The target is a DNA-binding GntR family transcriptional regulator from Eubacteriales.

Target sequence: MDKSVKEDKFSNAYEYIKNKIILGEYLPLQDISDMELQKELGMSRTPIREAIQRLEKDSFVKIYPRKGTLVGEIDYNLVNAIYEVRLLNEPYIAVECYNRLSKEWLKKMYDSFQNPPEFKDHEEYVKYYTRLDDCLHNTVISQSQNSFLKELLNVVADHSNRIRVYCAKVNLNYTLSIEEHLEILDSMLCNNDADVLENYKMHIRNSWNNAMDLIFPKKSIL

Starting minibinder sequence: SSSKTLNGIDLSGMSLNGLADVLFFILFNLSDDDYDEIEKAYDRVMEVSLNKDALAEVLGSIDDLEELAGMSADEIADLIAEKLREAQ

Predicted starting complex, target first:
Amino acid sequence: MDKSVKEDKFSNAYEYIKNKIILGEYLPLQDISDMELQKELGMSRTPIREAIQRLEKDSFVKIYPRKGTLVGEIDYNLVNAIYEVRLLNEPYIAVECYNRLSKEWLKKMYDSFQNPPEFKDHEEYVKYYTRLDDCLHNTVISQSQNSFLKELLNVVADHSNRIRVYCAKVNLNYTLSIEEHLEILDSMLCNNDADVLENYKMHIRNSWNNAMDLIFPKKSIL
Amino acid sequence: SSSKTLNGIDLSGMSLNGLADVLFFILFNLSDDDYDEIEKAYDRVMEVSLNKDALAEVLGSIDDLEELAGMSADEIADLIAEKLREAQ
């Protein structure tokens, strides 16, 4: 058997299922059917079962011996865990690595945040800015020379994207902070390490608080 | 050999979702088409993208964005999809 073909089927199944979860096409607590996935992807059971096992290890699904496989919940502990990892790591990666990003790329990203297209509705607005947000954070993470951090943070980034998609789904007025992204990008363009660190930290903290308030509003009352 | 880079961005470590966001960013910044046409072009590329390593390789092979100058979103998508079929 060609090991390259087997590895490709596992990777394709993993990415397919994960993206359905991230985009909210597979809802929290939804059943994942091995049989339906086999038909849809044209794959045998083995790569799909392996993909589901990896998804459980990455906390996207939960396998129940008598109930099958369910899409993971977006609960209080998950949201806090994801944002804590981001806060502890991403600002320092950004400071270390932002100079590897071309100034032309950073300027195009800045202009895209500042000068969006005309949106026909709020859904387009949210989708546009979610993609830009993910693009910025993923390109920052990808510049890390630490392969252990990069691998860990790619899983965390996928969860963070899922959380943002969920926020937009549960609150039709969900918005992203354009100004926070402009401040990060401006500090990178000006080569100001201290401001890159502080603005990135502030952005993650604000995003964390916003997600908690939107998803768990009764827990935000003191 | 050159790594899978686009404007200095190392693409080889990205997830499929991250590469999809880079693809969208390219289409939006290089095309004058309206947003609906950009979305259709994006969807066509993603429909044929079976392998994140192939997508990173193809996007990284567009080292010179001037190669795409004057192309519509559909033309850029056709180019990328053709390269994907060859790489996969």
């Amino acid at each position: 058997m060609d090991k390259s073909v087997k590895e490709d089927k596992f990777s394709n199944a993993y990415e397919y299922i994960k993206n359905k979860i991230i985009l909210g096409e597979y809802l929290p607590l939804q059943d994942i059917s091995d049989m339906e996935l086999q038909k849809e992807l044209g794959m045998s059971r083995t790569p799909i079962r392996e993909a589901i096992q990896r998804l459980e290890k990455d906390s996207f699904v939960k396998i129940y011996p008598r109930k099958g496989t369910l899409v993971g919940e977006i609960d209080y502990n998950l949201v806090n865990a994801i944002y804590e990892v981001r806060l502890l790591n991403e600002p320092y990666i950004a400071v270390e690595c932002y100079n590897r990003l071309s100034k032309e790329w950073l300027k195009k990203m800045y202009d895209s945040f500042q000068n969006p297209p005309e949106f026909k509705d709020h859904e387009e607005y949210v989708k546009y800015y979610t993609r830009l947000d993910d693009c910025l954070h993923n390109t920052v993470i990808s510049q890390s020379q630490n392969s252990f951090l990069k691998e860990l943070l790619n899983v965390v980034a996928d969860h963070s994207n899922r959380i943002r998609v969920y926020c937009a789904k549960v609150n039709l007025n969900y918005t992203l902070s354009i100004e926070e992204h402009l401040e990060i990008l401006d500090s990178m363009l000006c080569n100001n390490d201290a401001d890159v660190l502080e603005n990135y930290k502030m952005h993650i903290r604000n995003s964390w608080n916003n997600a908690m308030d939107l998803i768990f509003p009764k827990k935000s009352i003191l | 050999s050159s790594s899978k880079t686009l404007n200095g961005i190392d693409l080889s470590g990205m997830s499929l979702n991250g590469l999809a966001d880079v693809l969208f960013f390219i289409l939006f910044n290089l095309s004058d088409d309206d947003y609906d046409e950009i979305e259709k072009a994006y969807d066509r590329v993603m429909e044929v993208s079976l392998n994140k390593d192939a997508l990173a390789e193809v996007l990284g092979s567009i080292d010179d964005l001037e190669e795409l100058a004057g192309m519509s979103a559909d033309e850029i998508a056709d180019l990328i999809a053709e390269k994907l079929r060859e790489a996969q």

All structures and outcomes here are computed predictions, and none comes from an assay.

## Candidate 1: F25M

Phe25, in the binder's first helix, lies against the target's Trp105, Lys108, Met109, Leu132 and Cys135. With F25M, predicted affinity decreases, and the starting design remains the incumbent. Methionine reaches only Leu132 and Cys135, suggesting that a slender chain cannot cover this largely hydrophobic patch as the ring does.

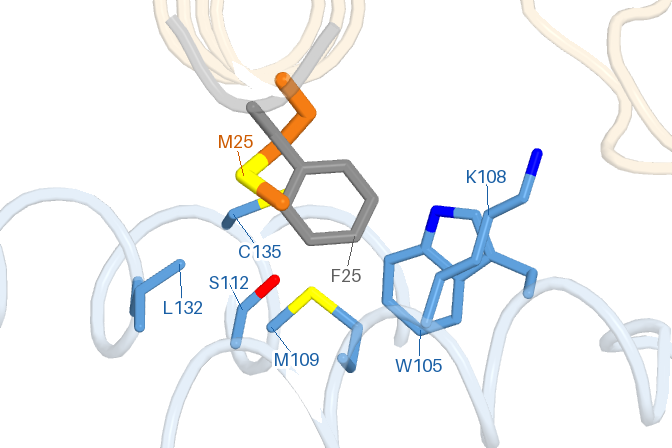
F25M, with the old side chain in gray, the new one in orange, and target residues including Trp105, Met109, Leu132 and Cys135 in blue. In every panel, a dashed line is a polar contact in that particular model; the description keeps to bonds found in a majority of the models.

## Candidate 2: T5I

T5I replaces a binder loop threonine that has no stable contact with the target. The mutation is computed to be favorable and is carried forward. Ile5 rests against the target's Lys108, probably using the hydrocarbon stretch of the lysine side chain as a nonpolar surface.

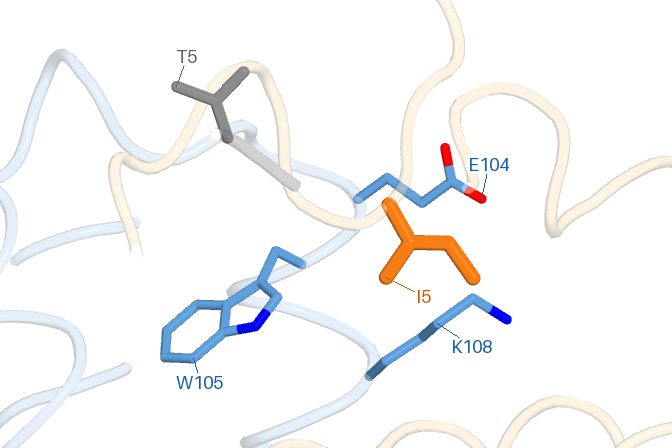
T5I near target Glu104, Trp105 and Lys108, with the old binder superimposed on the new pose.

## Candidate 3: L16K/F28H

L16K/F28H alters the binder's first helix, where Leu16 touches target Glu15 and Phe28 touches target Pro117 and Tyr128. The pair is predicted to be tolerated, without displacing the incumbent. His28 keeps both contacts and adds hydrogen bonds to target Ser112 and Tyr128, while Lys16 meets Glu15 without forming a salt bridge. The new bonds may only repay the cost of removing water from polar groups.

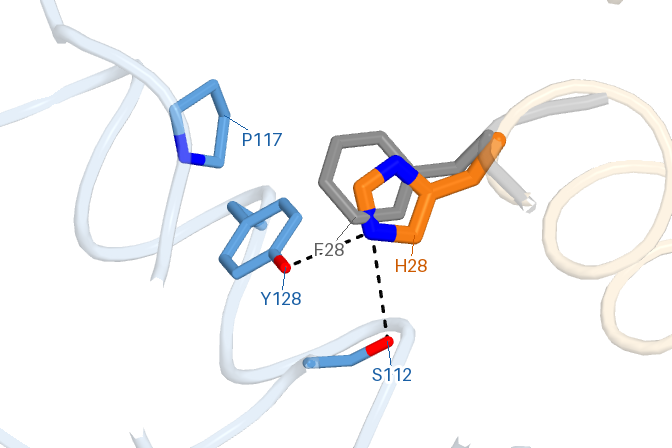
F28H beside target Ser112, Pro117 and Tyr128.

## Candidate 4: N7F

The binder's loop residue Asn7 sits against target Ser102. The predicted effect of N7F is negative, so asparagine stays. Phe7 makes a backbone hydrogen bond to Ser102 and spreads over the target's Glu104, Trp105 and Lys108. These added contacts do not explain the decline, although the ring may be awkward for the loop to accommodate.

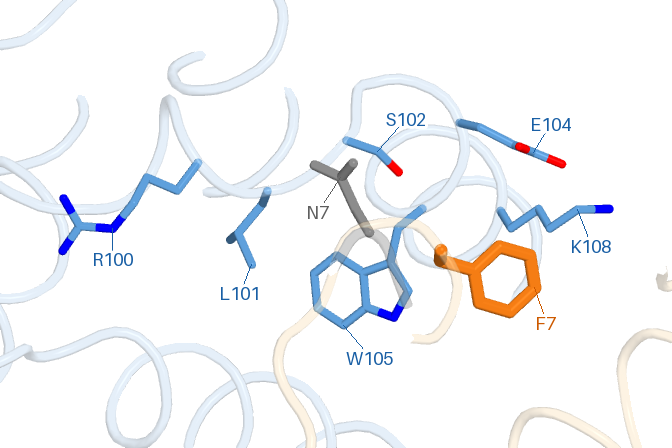
N7F among target residues including Ser102, Glu104, Trp105 and Lys108.

## Candidate 5: L16N

L16N puts an amide in place of the binder leucine that touches target Glu15. Predicted affinity is essentially unchanged, and the incumbent stands. Asn16 keeps the contact, so this position appears not to require a hydrophobic side chain.

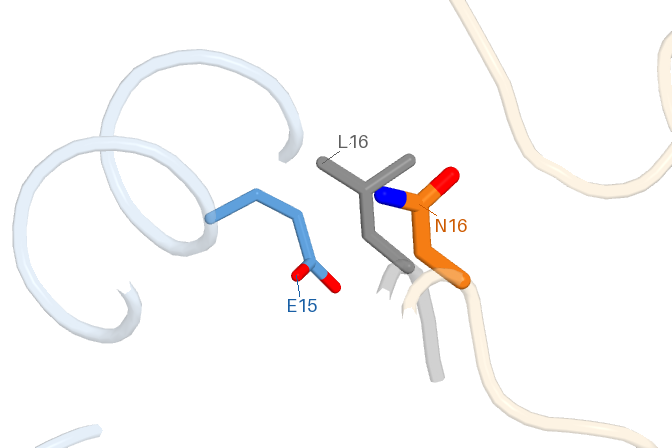
L16N next to target Glu15.

## Candidate 6: D10Q/E39Y

D10Q/E39Y removes two binder acids: loop residue Asp10, which grazes target Ser142, and Glu39 in the second helix, which forms a salt bridge with target Arg131. The combination is predicted to be damaging and is dropped. Gln10 makes a backbone hydrogen bond to Ser142, Tyr39 leans on target Lys127, and Arg131 pairs with binder Asp21. Losing the Glu39 bridge may contribute, but the two mutations cannot be separated.

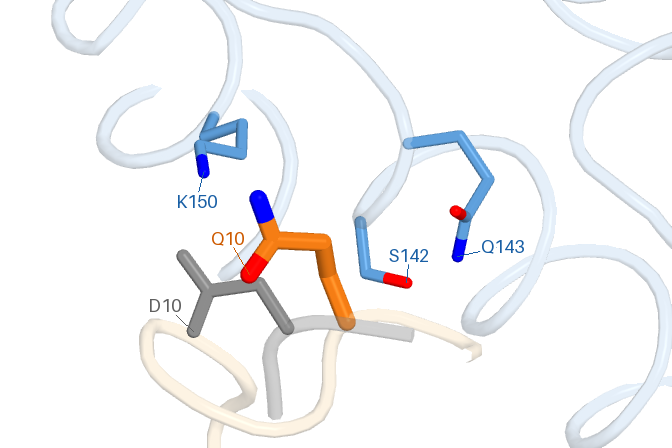
D10Q near target Ser142, Gln143 and Lys150.

## Candidate 7: N7Y

N7Y places tyrosine where binder Asn7 touches target Ser102. It is computed to be unfavorable and is not retained. Tyr7 makes the same contacts as Phe7, while binder Gly13 and Ser15 lose their hydrogen bonds to target Asn154 and Asp158, respectively. Together, the two aromatic variants suggest that bulk here disturbs how the loop sits.

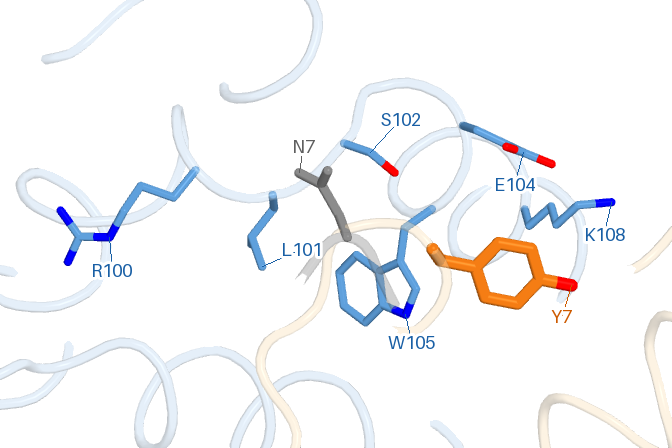
N7Y with target residues including Ser102, Glu104, Trp105 and Lys108.

## Candidate 8: I5F/E39W

I5F/E39W replaces binder Ile5, which contacts target Lys108, and binder Glu39, the salt-bridge partner of target Arg131. The predicted effect is neutral, and neither mutation is kept. Phe5 touches the target's Trp105 and Lys108, and Trp39 lies along its Lys127 and Arg131. The extra packing may offset the lost Glu39 bridge, as may new polar bonds from binder Asp21 and Tyr42 to Arg131.

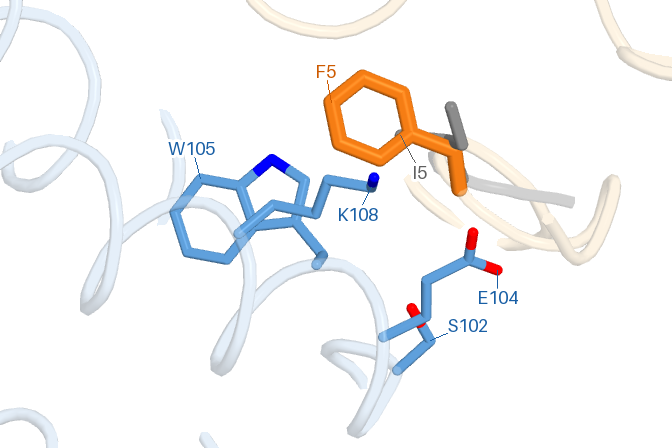
I5F beside target Ser102, Glu104, Trp105 and Lys108.

## Candidate 9: I5S

I5S substitutes a small polar residue for the binder isoleucine resting on target Lys108. Predicted affinity decreases, so Ile5 remains. Like the original threonine, serine finds no lasting partner, and binder Asn7 loses touch with target Ser102. A sizeable nonpolar side chain at position 5 probably helps hold this loop against the target.

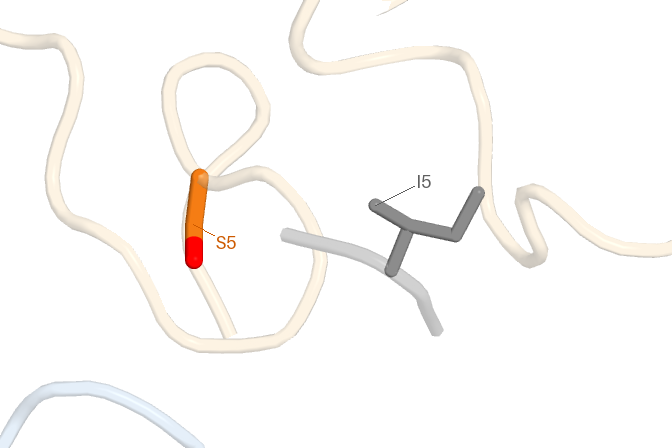
I5S, with the old binder superimposed on the new pose and no target residue near enough to be drawn.

## Candidate 10: L50I

The binder's loop residue Leu50 only brushes target Asn12. L50I is predicted to be tolerated, leaving the incumbent in place. Isoleucine makes an equally marginal contact, which likely explains why moving the side chain's branch point matters little.

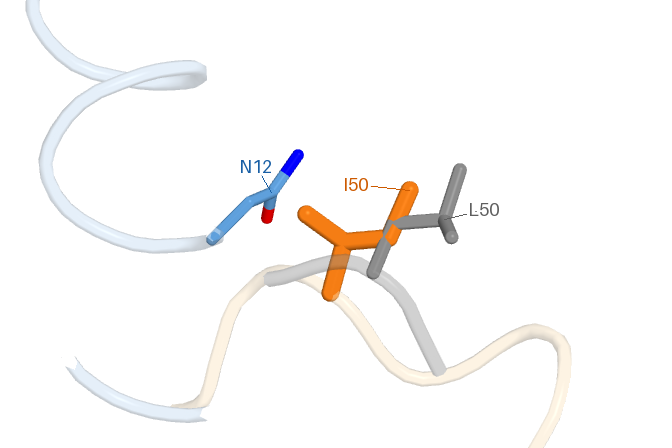
L50I near target Asn12.

## Candidate 11: F28I/N51Y

F28I/N51Y changes binder Phe28, which lies on target Pro117 and Tyr128, and binder loop residue Asn51, which scarcely reaches target Asp8 and Asn12. Predicted affinity increases, and this candidate becomes the incumbent. Ile28 retains only Tyr128, whereas Tyr51 settles against Asp8 and Asn12. Binder Ser12 and Asn17 also gain hydrogen bonds to target Lys150 and Asn161, respectively. The longer reach of tyrosine is a plausible cause, but neither mutation is tested alone.

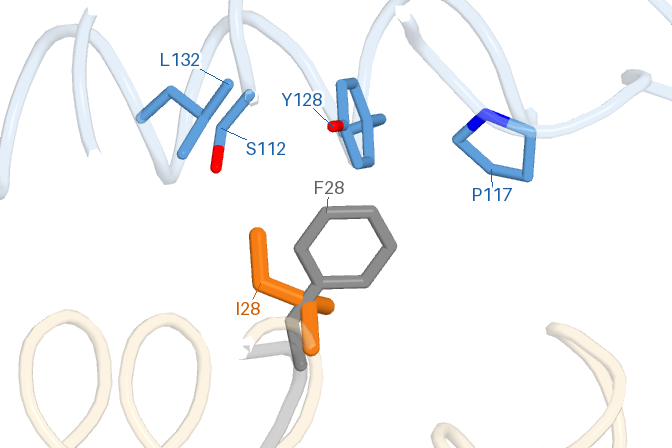
F28I among target Ser112, Pro117, Tyr128 and Leu132.

## Candidate 12: D21S

Asp21, in the binder's first helix, touches target Arg131, Asp134 and Cys135, with its negative charge close to that of Asp134. D21S is predicted to be advantageous and joins the incumbent. Ser21 stays against Asp134 and Cys135 and forms a hydrogen bond to the Cys135 backbone. Elsewhere, binder Ser12 gains a backbone hydrogen bond to target Ser142, and binder Asp36 a salt bridge to target Lys120. The benefit probably comes from relieving charge repulsion while fitting a compact hydroxyl against the target helix.

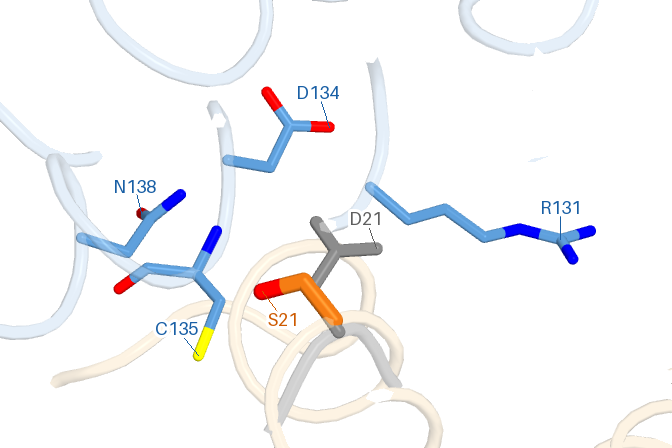
D21S facing target Arg131, Asp134, Cys135 and Asn138.

## Candidate 13: D36E

D36E lengthens an acid in the binder's second helix that pairs with target Lys120 and lies near target Glu124. Predicted affinity stays about level, and Asp36 is retained. Glu36 has no persistent target contact, so the loss of an attraction and the loss of a repulsion may cancel.

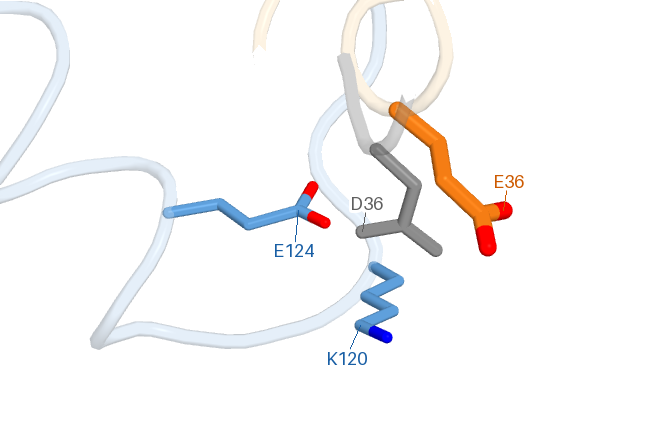
D36E with target Lys120 and Glu124.

## Candidate 14: S15Y/S21Y

S15Y/S21Y enlarges two binder serines: loop residue Ser15, hydrogen-bonded to target Asp158, and Ser21, seated against target Asp134 and Cys135. The pair is computed to be strongly unfavorable and is discarded. Tyr15 instead bonds to target Glu151 and touches Asn154. Tyr21 contacts target Arg131, Asp134 and Cys135 and bonds to Asn161, giving up the bond to the Cys135 backbone. Binder Ser12 also loses its hydrogen bonds to target Ser142 and Lys150. One or both rings may push a closely fitted segment out of position, though their separate effects are unknown.

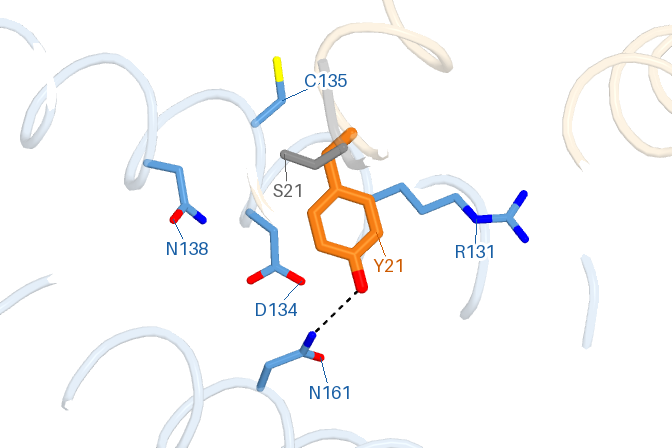
S21Y amid target Arg131, Asp134, Cys135, Asn138 and Asn161.

## Candidate 15: I9V

I9V shortens a binder loop isoleucine that contacts target Leu101, Trp105 and Thr139. The predicted effect is negligible, and the incumbent is unchanged. Val9 no longer reaches Leu101, suggesting that Trp105 and Thr139 supply most of the useful packing here.

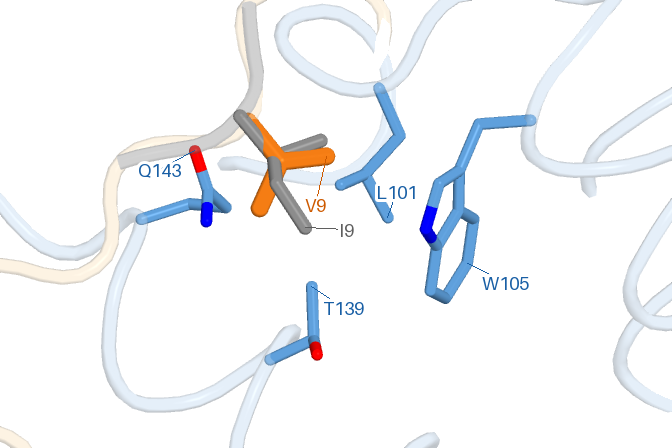
I9V beside target Leu101, Trp105, Thr139 and Gln143.

## The final design and the target's preferences

The best design overall is candidate 12, which carries T5I/D21S/F28I/N51Y and is predicted to bind far better than the starting design.

Final sequence: SSSKILNGIDLSGMSLNGLASVLFFILINLSDDDYDEIEKAYDRVMEVSLYKDALAEVLGSIDDLEELAGMSADEIADLIAEKLREAQ

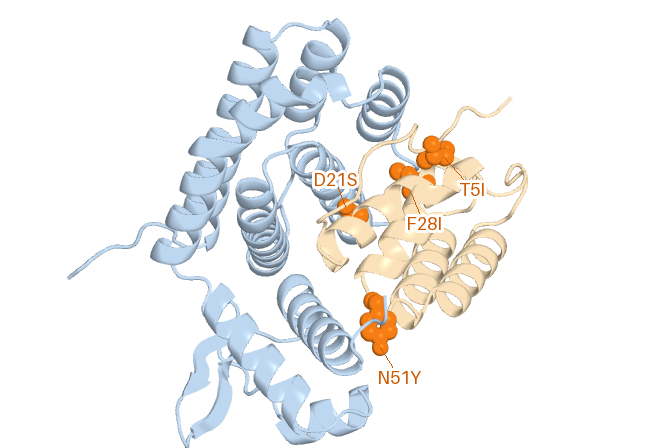
The final complex, with the target in pale blue, the binder in pale orange and the side chains changed by T5I/D21S/F28I/N51Y as orange spheres.

The predictions favor nonpolar coverage around the target's Trp105 and Lys108. On the binder, this means phenylalanine rather than methionine at position 25, a hydrophobic residue such as isoleucine at 5, and isoleucine or valine at 9. Opposite target Asp134, they favor a small, uncharged hydrogen-bonding side chain at binder position 21. Binder Ile28 and Tyr51 are favored as a pair, the first on target Tyr128 and the second on target Asp8 and Asn12.

The modelled interface also includes hydrogen bonds from the binder loop spanning Asp10 to Ser15, salt bridges from binder Glu39 to target Lys127 and Arg131, and packing by binder Met14, Phe24 and Tyr35, three residues that are never varied. Binder positions 16, 36 and 50 tolerate the substitutions tried. The predictions argue against aromatic rings at binder position 7, small polar residues at 5, aspartate at 21, the D10Q/E39Y combination and, most strongly, tyrosines at 15 and 21 together.